# Designing against a tryptophan-lined face of an N-acetyltransferase

A tryptophan on a surface helix dominates this site. It offers a broad, mostly nonpolar ring, and three more tryptophans lie nearby, with charged residues around them. The target is [Ribosomal protein bS18]-alanine N-acetyltransferase from Actinomycetota, an enzyme that acetylates the N-terminal alanine of a ribosomal protein. The binder is a minibinder of 63 residues.

The structures and binding effects described here are plausible, but all are computed and none has been measured.

Target sequence: MMAQQVRPMRWWDIESVMAIEEPIFGATAWSAGQFWGELARANRVYVVIDDDEGVAAYAGVLIRPPTGDIQTIAVAPRARRRGMAAAMLDHLLAMAESAGCREVLLEVRADSDDAIALYQSHGFEVIARRSGYYGPGLDALIMRHGGSSREK

Starting binder sequence: RPRLRYNRRDLPEYVRSFFELFEQEREELREYNGEDFTDEDMEREMERFFRLFMRFIEEVLRQ

Co-folded model of the target and the binder:
């Protein structure tokens, strides 16, 4: 079944992406214009996964060697528990490494236990906390995936 | 998730990128949709592409 194949996000996916984005992120959702800007700018990789109903998940990374930055990862509620977030994360980490990144960083809400667990299972560690990053009382954790331990 | 930030000083680059992508996206839309894709369909989709760009420009100007 090809429904879990990671493919490039295209501008015609943005409408479908917004249908997932707005309910999940609410007041902190990115706009359609912002997604367009991400797709039009260099040094970014955005991907989607389709299911039988269309776009089911999306993610993106900013690649500026030696550092990559996971921009977003989201899965539609109907498509959860199928490994889509992990598949996209693996894909993006591989692309960042192939492009010369030795580390990948991200920001995640400190109260997002499931997201934090996903990242930790992929070798990310918490390195900092930013008070109020997403609003009053809404902290971010900064997490880092290090490169090869053999880089010394 | 970062707060996406854009710099007004980069506007000329954004406009140039739009025009470069405009031609590329026309070709890719034709391939994606096949021979039943009319000239009217193309015009409609390229208007959608342009409107998305304008929404992005509005975000840049708001910052």
């Amino acid at each position: 079944m090809m429904a879990q194949q990671v493919r490039p996000m295209r501008w015609w996916d943005i409408e479908s992406v917004m249908a997932i984005e707005e309910p999940i992120f609410g007041a902190t959702a990115w706009s359609a214009g912002q997604f367009w800007g991400e797709l039009a700018r260099a040094n970014r990789v955005y991907v989607v996964i389709d299911d039988d109903e269309g776009v089911a998940a999306y993610a993106g990374v900013l690649i500026r060697p030696p550092t990559g930055d996971i921009q977003t990862i989201a899965v539609a509620p109907r498509a959860r528990r199928r490994g889509m977030a992990a598949a996209m994360l693996d894909h993006l980490l591989a692309m960042a490494e192939s492009a010369g990144c030795r580390e990948v960083l991200l920001e995640v809400r400190a109260d997002s236990d499931d997201a934090i667990a996903l990242y930790q299972s992929h070798g990310f560690e918490v390195i900092a906390r930013r008070s109020g990053y997403y609003g009053p009382g809404l902290d971010a954790l900064i997490m880092r995936h290090g490169g090869s331990s053999r880089e010394k | 998730r970062p707060r996406l930030r854009y710099n007004r000083r980069d506007l000329p680059e954004y406009v140039r990128s739009f025009f470069e992508l405009f031609e590329q996206e026309r070709e890719e839309l034709r391939e994606y949709n096949g021979e039943d894709f009319t000239d009217e369909d193309m015009e409609r989709e390229m208007e959608r592409f342009f409107r998305l760009f304008m929404r992005f420009i509005e975000e840049v100007l708001r910052q």

The dominant tryptophan is the target's Trp36; the others are Trp11, Trp12 and Trp30. In the starting model, the binder's N-terminal loop runs past Trp30, while its two helices cover Trp11, Trp12 and Trp36. Each design below is compared with the best sequence so far, called the parent sequence.

## 1. Arg1Met

Arg1 begins the binder's N-terminal loop. Its side chain forms a salt bridge with target Glu21, hydrogen bonds to Thr72 and the backbone of Thr28, and packs against Phe25, Trp30 and Thr72. Its backbone bonds to Glu107 and Tyr134. What happens when methionine takes its place?

The substitution is strongly disfavored by the calculation, so the parent sequence stays. Met1 keeps the packing and the backbone bonds but loses the salt bridge and the side-chain hydrogen bonds. The likely reason is that methionine has no charge to offer Glu21.

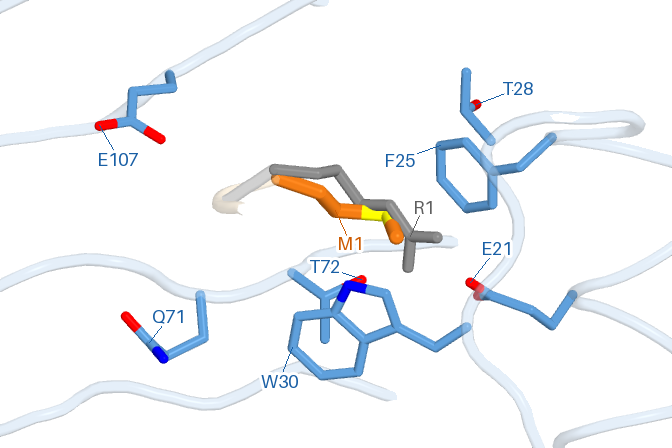
Close-up of Arg1Met, with the old side chain gray, the new one orange and target residues including Glu21, Thr28 and Thr72 blue. Each close-up shows one of several predicted models, with close polar atoms joined by dashes; a bond that most other predictions lack is treated as absent in the text.

## 2. Leu52Asp

Leu52, on the second helix, packs against target Trp11, Ile14, Ala32 and Trp36. Aspartate is of similar size but carries a negative charge.

This design comes out behind in the prediction, and the parent sequence is kept. Asp52 touches only Trp36, and the binder's Leu21 loses its contact with Ala40. A charged group is probably a poor match for this largely nonpolar pocket.

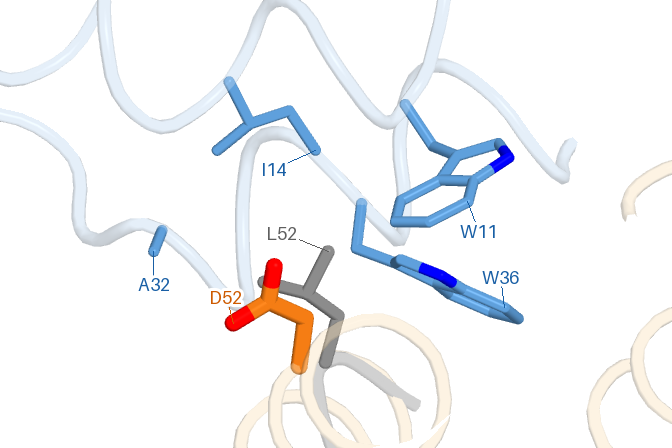
Close-up of Leu52Asp beside target residues Trp11, Ile14, Ala32 and Trp36.

## 3. Glu25Leu + Arg55Gln

Glu25, on the first helix, forms a salt bridge with target Arg10 and both hydrogen bonds to and packs on Trp11. Arg55, on the second helix, only grazes Ala32 and Gly33. The design trades a charged residue for a nonpolar one at the first position and removes a charge at the second.

Predicted affinity increases, and this pair becomes the new parent sequence. Leu25 gives up the polar contacts but still packs on Trp11, while Gln55 makes no more contact than Arg55 did. Leucine may simply suit the tryptophan's nonpolar surface better, though the two substitutions were never separated.

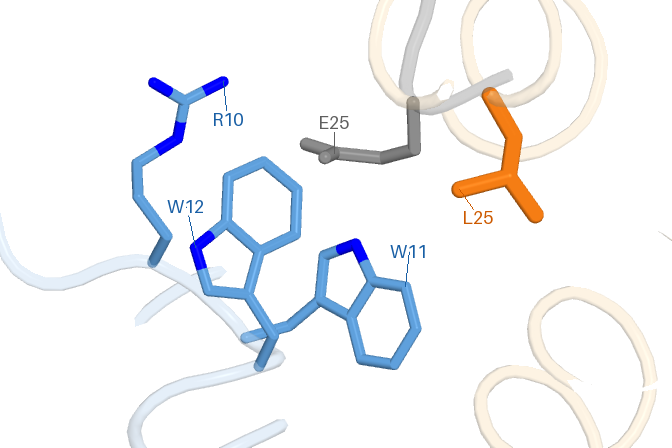
Close-up of Glu25Leu beside target residues Arg10, Trp11 and Trp12.

## 4. Leu52Gly

Leu52 still fills the space between target Trp11, Ile14, Ala32 and Trp36. Glycine removes its side chain altogether.

The substitution is predicted to destabilize the complex, so Leu52 remains. Gly52 has only a marginal contact with Trp36, and binder residues Leu21 and Phe53 lose their packing there too. New contacts from Arg5 and Tyr14 to Arg41, and from Ser17 to the backbone of Ala40, do not make up the difference. The missing nonpolar bulk is the likeliest cause.

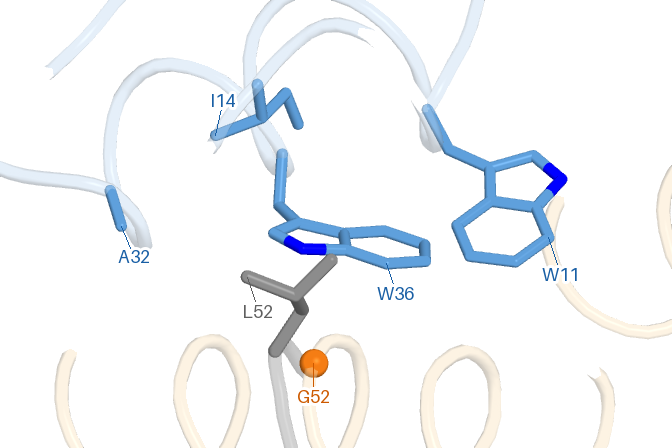
Close-up of Leu52Gly beside target residues Trp11, Ile14, Ala32 and Trp36.

## 5. Arg48Trp + Leu52Gln

Both positions are on the second helix. Arg48 forms a salt bridge with target Glu15, and Leu52 packs on Trp11, Ile14, Ala32 and Trp36. The design replaces a positive charge with a large aromatic ring, and a nonpolar side chain with a polar one.

It scores far below the parent sequence in the model, which is retained. The modelled pose is too uncertain for its new contacts to be read. Losing the charge opposite Glu15 could contribute, as could placing a polar group in the Leu52 pocket; the pair cannot say which matters more.

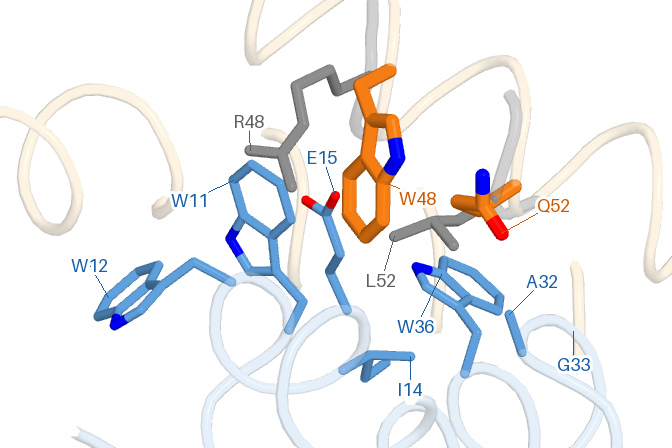
Close-up of Arg48Trp and Leu52Gln with target residues including Trp11, Glu15 and Trp36.

## 6. Phe53Trp + Phe56Leu

These neighbors on the second helix both meet Trp36. Phe53 packs on it directly, while Phe56 also reaches Gly33 and Gly37. One ring becomes larger and the other is replaced by a smaller, non-aromatic side chain.

The calculation disfavors the pair by a wide margin, leaving the parent sequence in place. Trp53 and Leu56 keep the listed contacts, and Asp10 and Glu13 gain salt bridges to target Arg41. However, Phe18 loses Trp36, Leu21 loses Ala40 and Leu52 loses Ala32. The altered side-chain sizes may disturb the surrounding nonpolar packing.

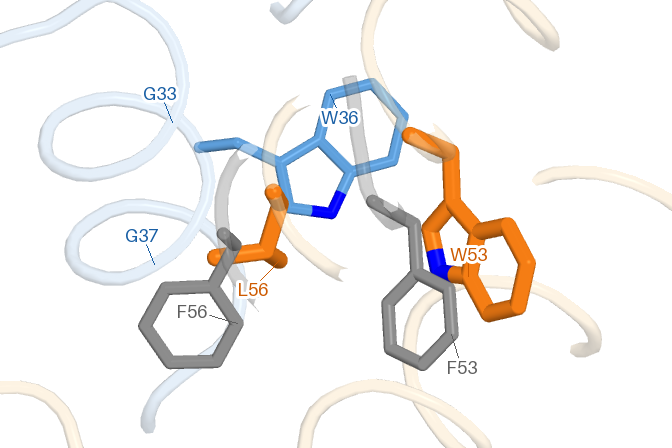
Close-up of Phe53Trp and Phe56Leu beside target residues Gly33, Trp36 and Gly37.

## 7. Arg1Gly + Phe49Thr

Arg1 still holds Glu21, Thr28 and Thr72 through its side chain. Phe49, on the second helix, packs on target Trp11 and Trp36. Glycine removes one side chain entirely, and threonine replaces an aromatic ring with something small and partly polar.

Predicted affinity decreases sharply, and neither substitution is carried forward. No trustworthy pose is available to show what replaces the old contacts. The loss of Arg1's charge and of Phe49's ring are both reasonable suspects, and their shares are unknown.

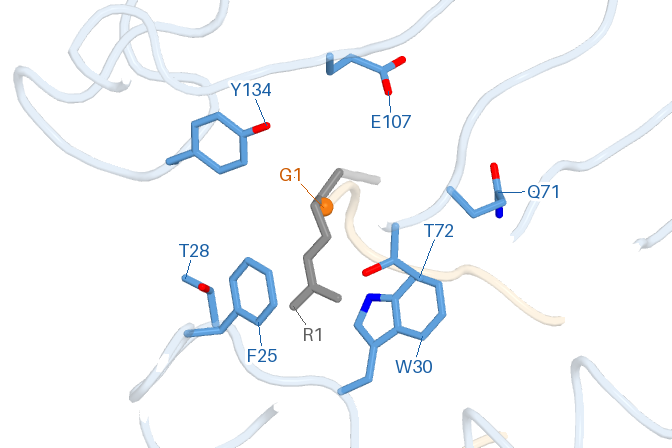
Close-up of Arg1Gly with target residues including Phe25, Trp30, Thr72 and Tyr134.

## 8. Tyr32Arg

Tyr32, on the first helix, packs on target Trp12. Arginine is long enough to reach the same residue, but it is charged and has no aromatic ring.

The design comes out behind in the prediction, so Tyr32 stays. Arg32 still packs on Trp12 and no other contact changes, so the contacts alone do not explain the result. Loss of the aromatic ring is one possible cause.

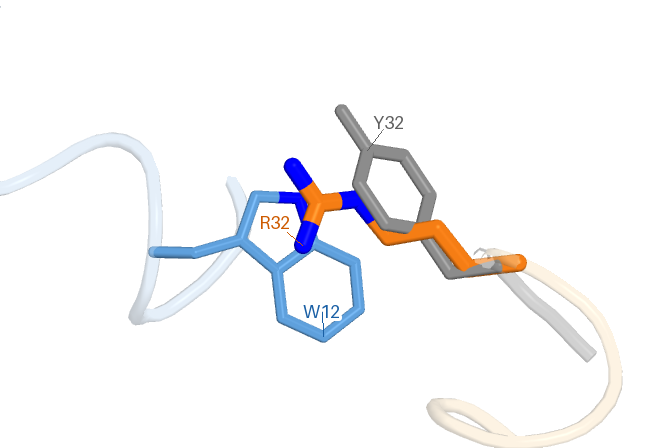
Close-up of Tyr32Arg beside target residue Trp12.

## 9. Arg1Lys + Tyr6Arg

Both substitutions fall in the N-terminal loop. Arg1 makes the salt bridge to Glu21 and its surrounding hydrogen bonds; Tyr6 packs on target Gln34 and Arg41. Lysine preserves the positive charge at position 1, while arginine introduces one at position 6.

The pair scores far below the parent sequence in the model and is dropped. Its pose is not dependable enough to describe new contacts. A positive charge at position 6 may be unwelcome near Arg41, but a fault in the lysine cannot be excluded.

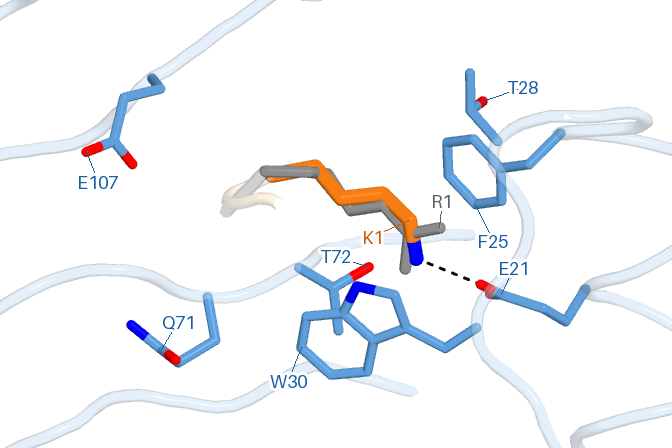
Close-up of Arg1Lys with target residues including Glu21, Thr28, Trp30 and Thr72.

## 10. Arg1Trp + Glu28Met

Here Arg1, with its salt bridge to Glu21, becomes a bulky aromatic. Glu28, on the first helix, has no steady target contact in the current parent sequence and becomes an uncharged methionine.

The calculation strongly disfavors this design, and the parent sequence is unchanged. The model does not settle on a reliable arrangement for either new residue. Tryptophan cannot replace arginine's charge opposite Glu21, which probably hurts, although the contribution of Glu28Met is unresolved.

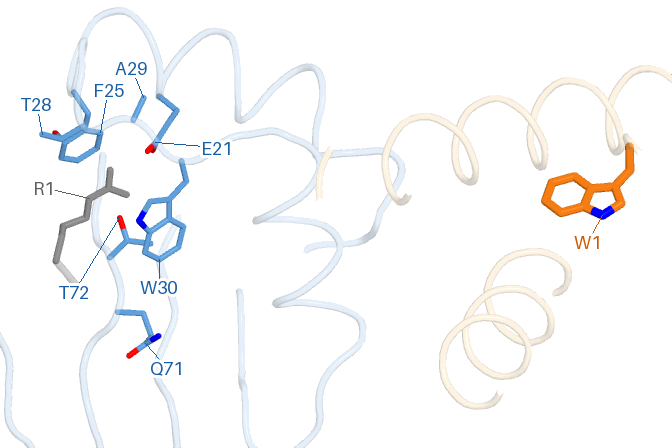
Close-up of Arg1Trp laid onto the earlier design's pose, with target residues including Glu21, Trp30 and Thr72.

## 11. Leu4Pro

Leu4 sits in the N-terminal loop and packs on target Trp30, Gln34 and Glu38. Proline is also nonpolar, but it restricts the backbone.

The substitution is predicted to destabilize the complex severely, so Leu4 is kept. Pro4 still meets Trp30 and Gln34 but loses Glu38, and neighboring Pro2 loses its packing on Trp30. Tyr6 gains Gly37 and Leu25 gains Trp12, without rescuing the score. Proline's rigidity may force the loop into a less suitable path.

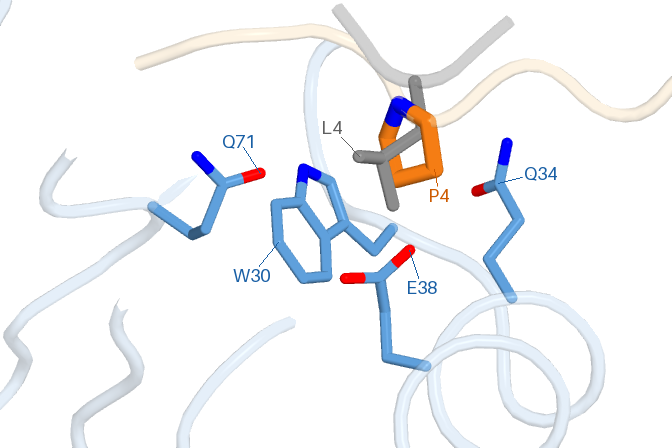
Close-up of Leu4Pro beside target residues Trp30, Gln34, Glu38 and Gln71.

## 12. Leu4Ser

The same leucine, packed on Trp30, Gln34 and Glu38, now gives way to serine, which is smaller and polar.

Predicted affinity falls by a large amount, and the parent sequence stands. Ser4 hydrogen bonds to and packs on Gln34, but no longer touches Trp30 or Glu38. Arg3 gains contacts with Tyr133 and Tyr6 gains Gly37, while Leu21 loses Trp36 and Glu59 loses its packing on Gln34. One new hydrogen bond probably cannot repay the lost nonpolar contact.

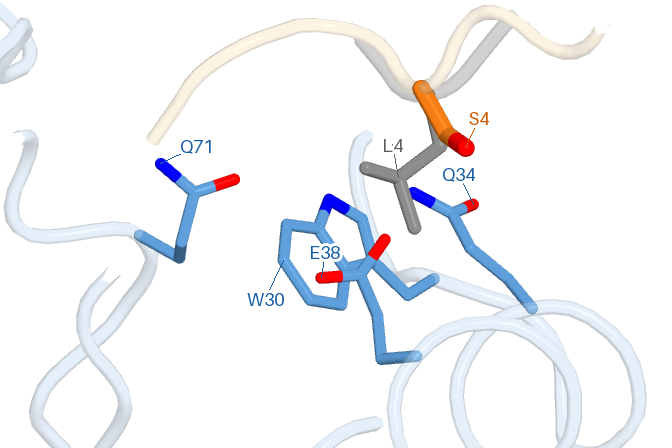
Close-up of Leu4Ser beside target residues Trp30, Gln34, Glu38 and Gln71.

## 13. Glu45Arg + Phe53Leu

Glu45, on the second helix, only grazes target Trp11, while Phe53 packs on Trp36. The first substitution reverses a charge; the second removes an aromatic ring.

This design falls far behind in the prediction and is not carried forward. Arg45 remains at the edge of Trp11 and Trp12, and Leu53 has only a slight contact with Trp36. Tyr32 also loses Trp12, despite new contacts from Tyr6, Tyr14 and Ser17. The weaker cover over Trp36 is a plausible cause, but the charge reversal may matter too.

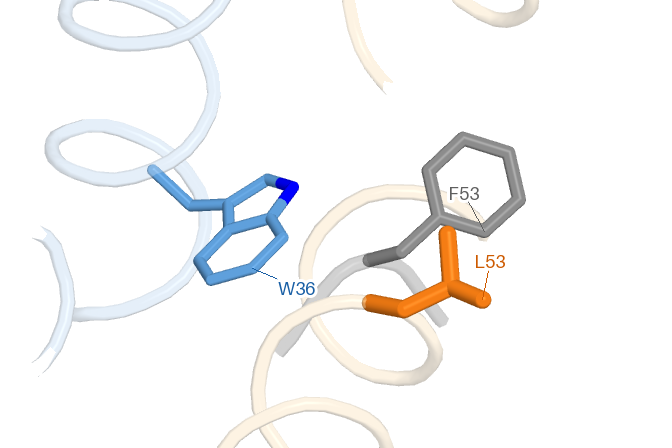
Close-up of Phe53Leu beside target residue Trp36.

## 14. Phe56Leu

Phe56 packs on target Gly33, Trp36 and Gly37. Leucine is tested here on its own, keeping the nonpolar character but not the ring.

The calculation disfavors it, and Phe56 remains. Leu56 touches the same three residues, and Asp10 and Glu13 gain salt bridges to Arg41. Elsewhere, Phe18 loses Trp36 and Leu52 loses Ala32, while Ser17 replaces Leu21 against Ala40. The smaller side chain probably supports the surrounding packing less well. The loss is milder than when Phe53Trp was also present, which suggests that the tryptophan added to the penalty.

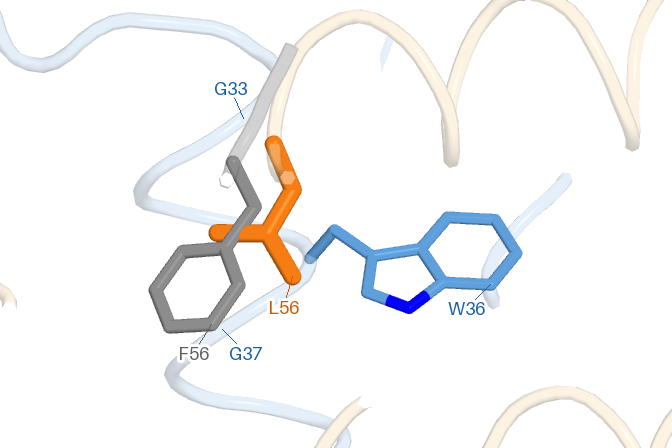
Close-up of Phe56Leu beside target residues Gly33, Trp36 and Gly37.

## 15. Tyr6Asn + Tyr32Phe

Tyr6, in the loop, packs on target Gln34 and Arg41; Tyr32, on the first helix, packs on Trp12. Asparagine removes a ring, whereas phenylalanine keeps the ring and removes only the hydroxyl.

The pair scores far below the parent sequence in the model, so both tyrosines stay. The pose is too doubtful to reveal the new contacts. Asparagine's smaller side chain may cover Gln34 and Arg41 poorly, but the effect of Tyr32Phe cannot be separated from it.

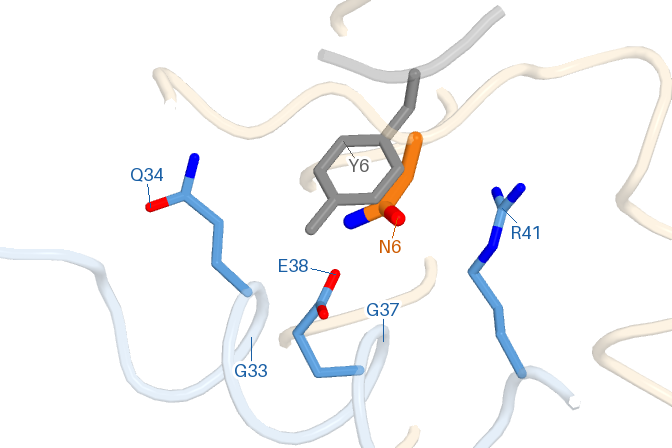
Close-up of Tyr6Asn with target residues including Gln34, Glu38 and Arg41.

## 16. Tyr32His

Tyr32 again starts with its packing on target Trp12. Histidine is smaller and more polar, yet still aromatic.

The substitution is favored by the calculation and joins Leu25 and Gln55 in the new parent sequence. His32 packs on Trp12 and also hydrogen bonds to it. Glu28 now packs on Trp12 as well, and Tyr14 on Arg41. Histidine's combination of an aromatic ring and polar character probably suits this tryptophan.

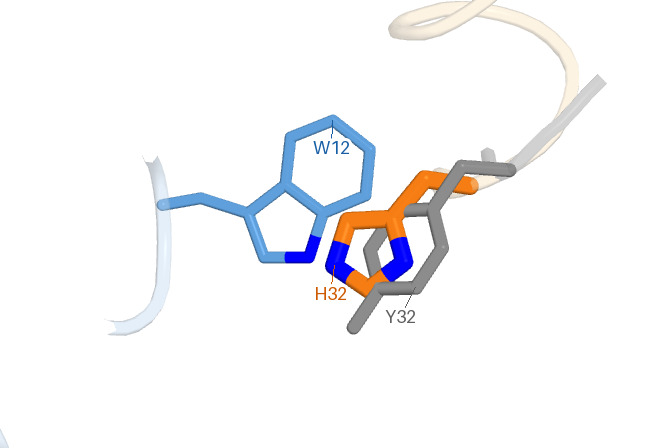
Close-up of Tyr32His beside target residue Trp12.

## 17. Glu45Ala + Phe50Lys

Both residues are on the second helix. Glu45 grazes target Trp11, and Phe50 has no steady target contact. The design removes a charge at one position and replaces an aromatic ring with a positive charge at the other.

It comes out behind in the prediction, leaving the parent sequence unchanged. Ala45 still only grazes Trp11, and Lys50 makes no steady contact. Farther away, Leu29 loses Trp11, His32 loses its hydrogen bond to Trp12, and Tyr6 exchanges packing on Gln34 for other contacts nearby. Why these shifts occur is not clear from the contacts.

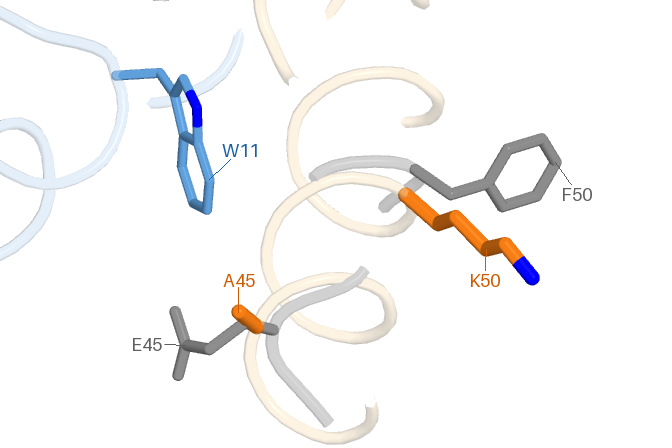
Close-up of Glu45Ala and Phe50Lys beside target residue Trp11.

## The overall best

The best design carries Glu25Leu, Tyr32His and Arg55Gln, and its predicted gain over the starting sequence is large. In its model, Gln55 also hydrogen bonds to the backbone of target Gly33.

Best binder sequence: RPRLRYNRRDLPEYVRSFFELFEQLREELREHNGEDFTDEDMEREMERFFRLFMQFIEEVLRQ

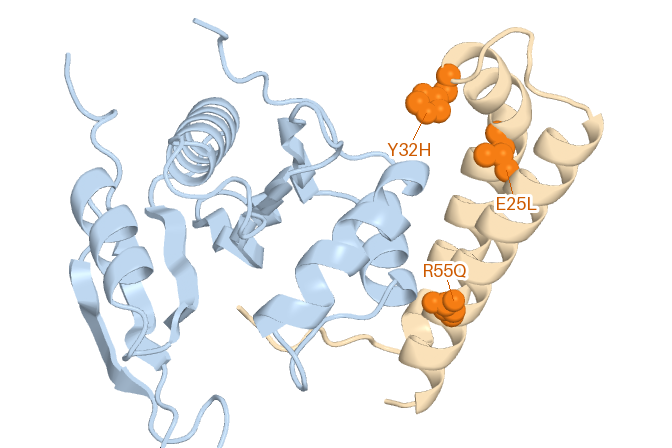
The whole final complex, with the target pale blue, the binder pale orange and the side chains that differ from the start shown as orange spheres.

## What this target wants from a binder

The predictions favor an arginine at position 1, where it can pair with Glu21 and hydrogen bond around Thr28 and Thr72. Every replacement falls far behind, though only methionine was tested alone. Position 4 favors leucine: both proline and serine carry large predicted penalties.

On the second helix, position 52 needs nonpolar bulk between Trp11 and Trp36, and aspartate and glycine each fail to supply it in the model. Phenylalanine is preferred over leucine at position 56. It also looks best at position 53, with less certainty, because both alternatives there were tested in pairs.

On the first helix, histidine at position 32 is favored over tyrosine against Trp12, while arginine is disfavored. Leucine at position 25 appears to suit Trp11, but its benefit is shared with Arg55Gln. The roles of Tyr6, Arg48 and Phe49 remain open, since each was changed only alongside another residue.

Overall, the predictions favor nonpolar and aromatic cover over the tryptophans, with a well-placed positive charge for Glu21. They advise against putting charge or empty space in the Leu52 pocket, and against trading Leu4 for a rigid or small polar residue.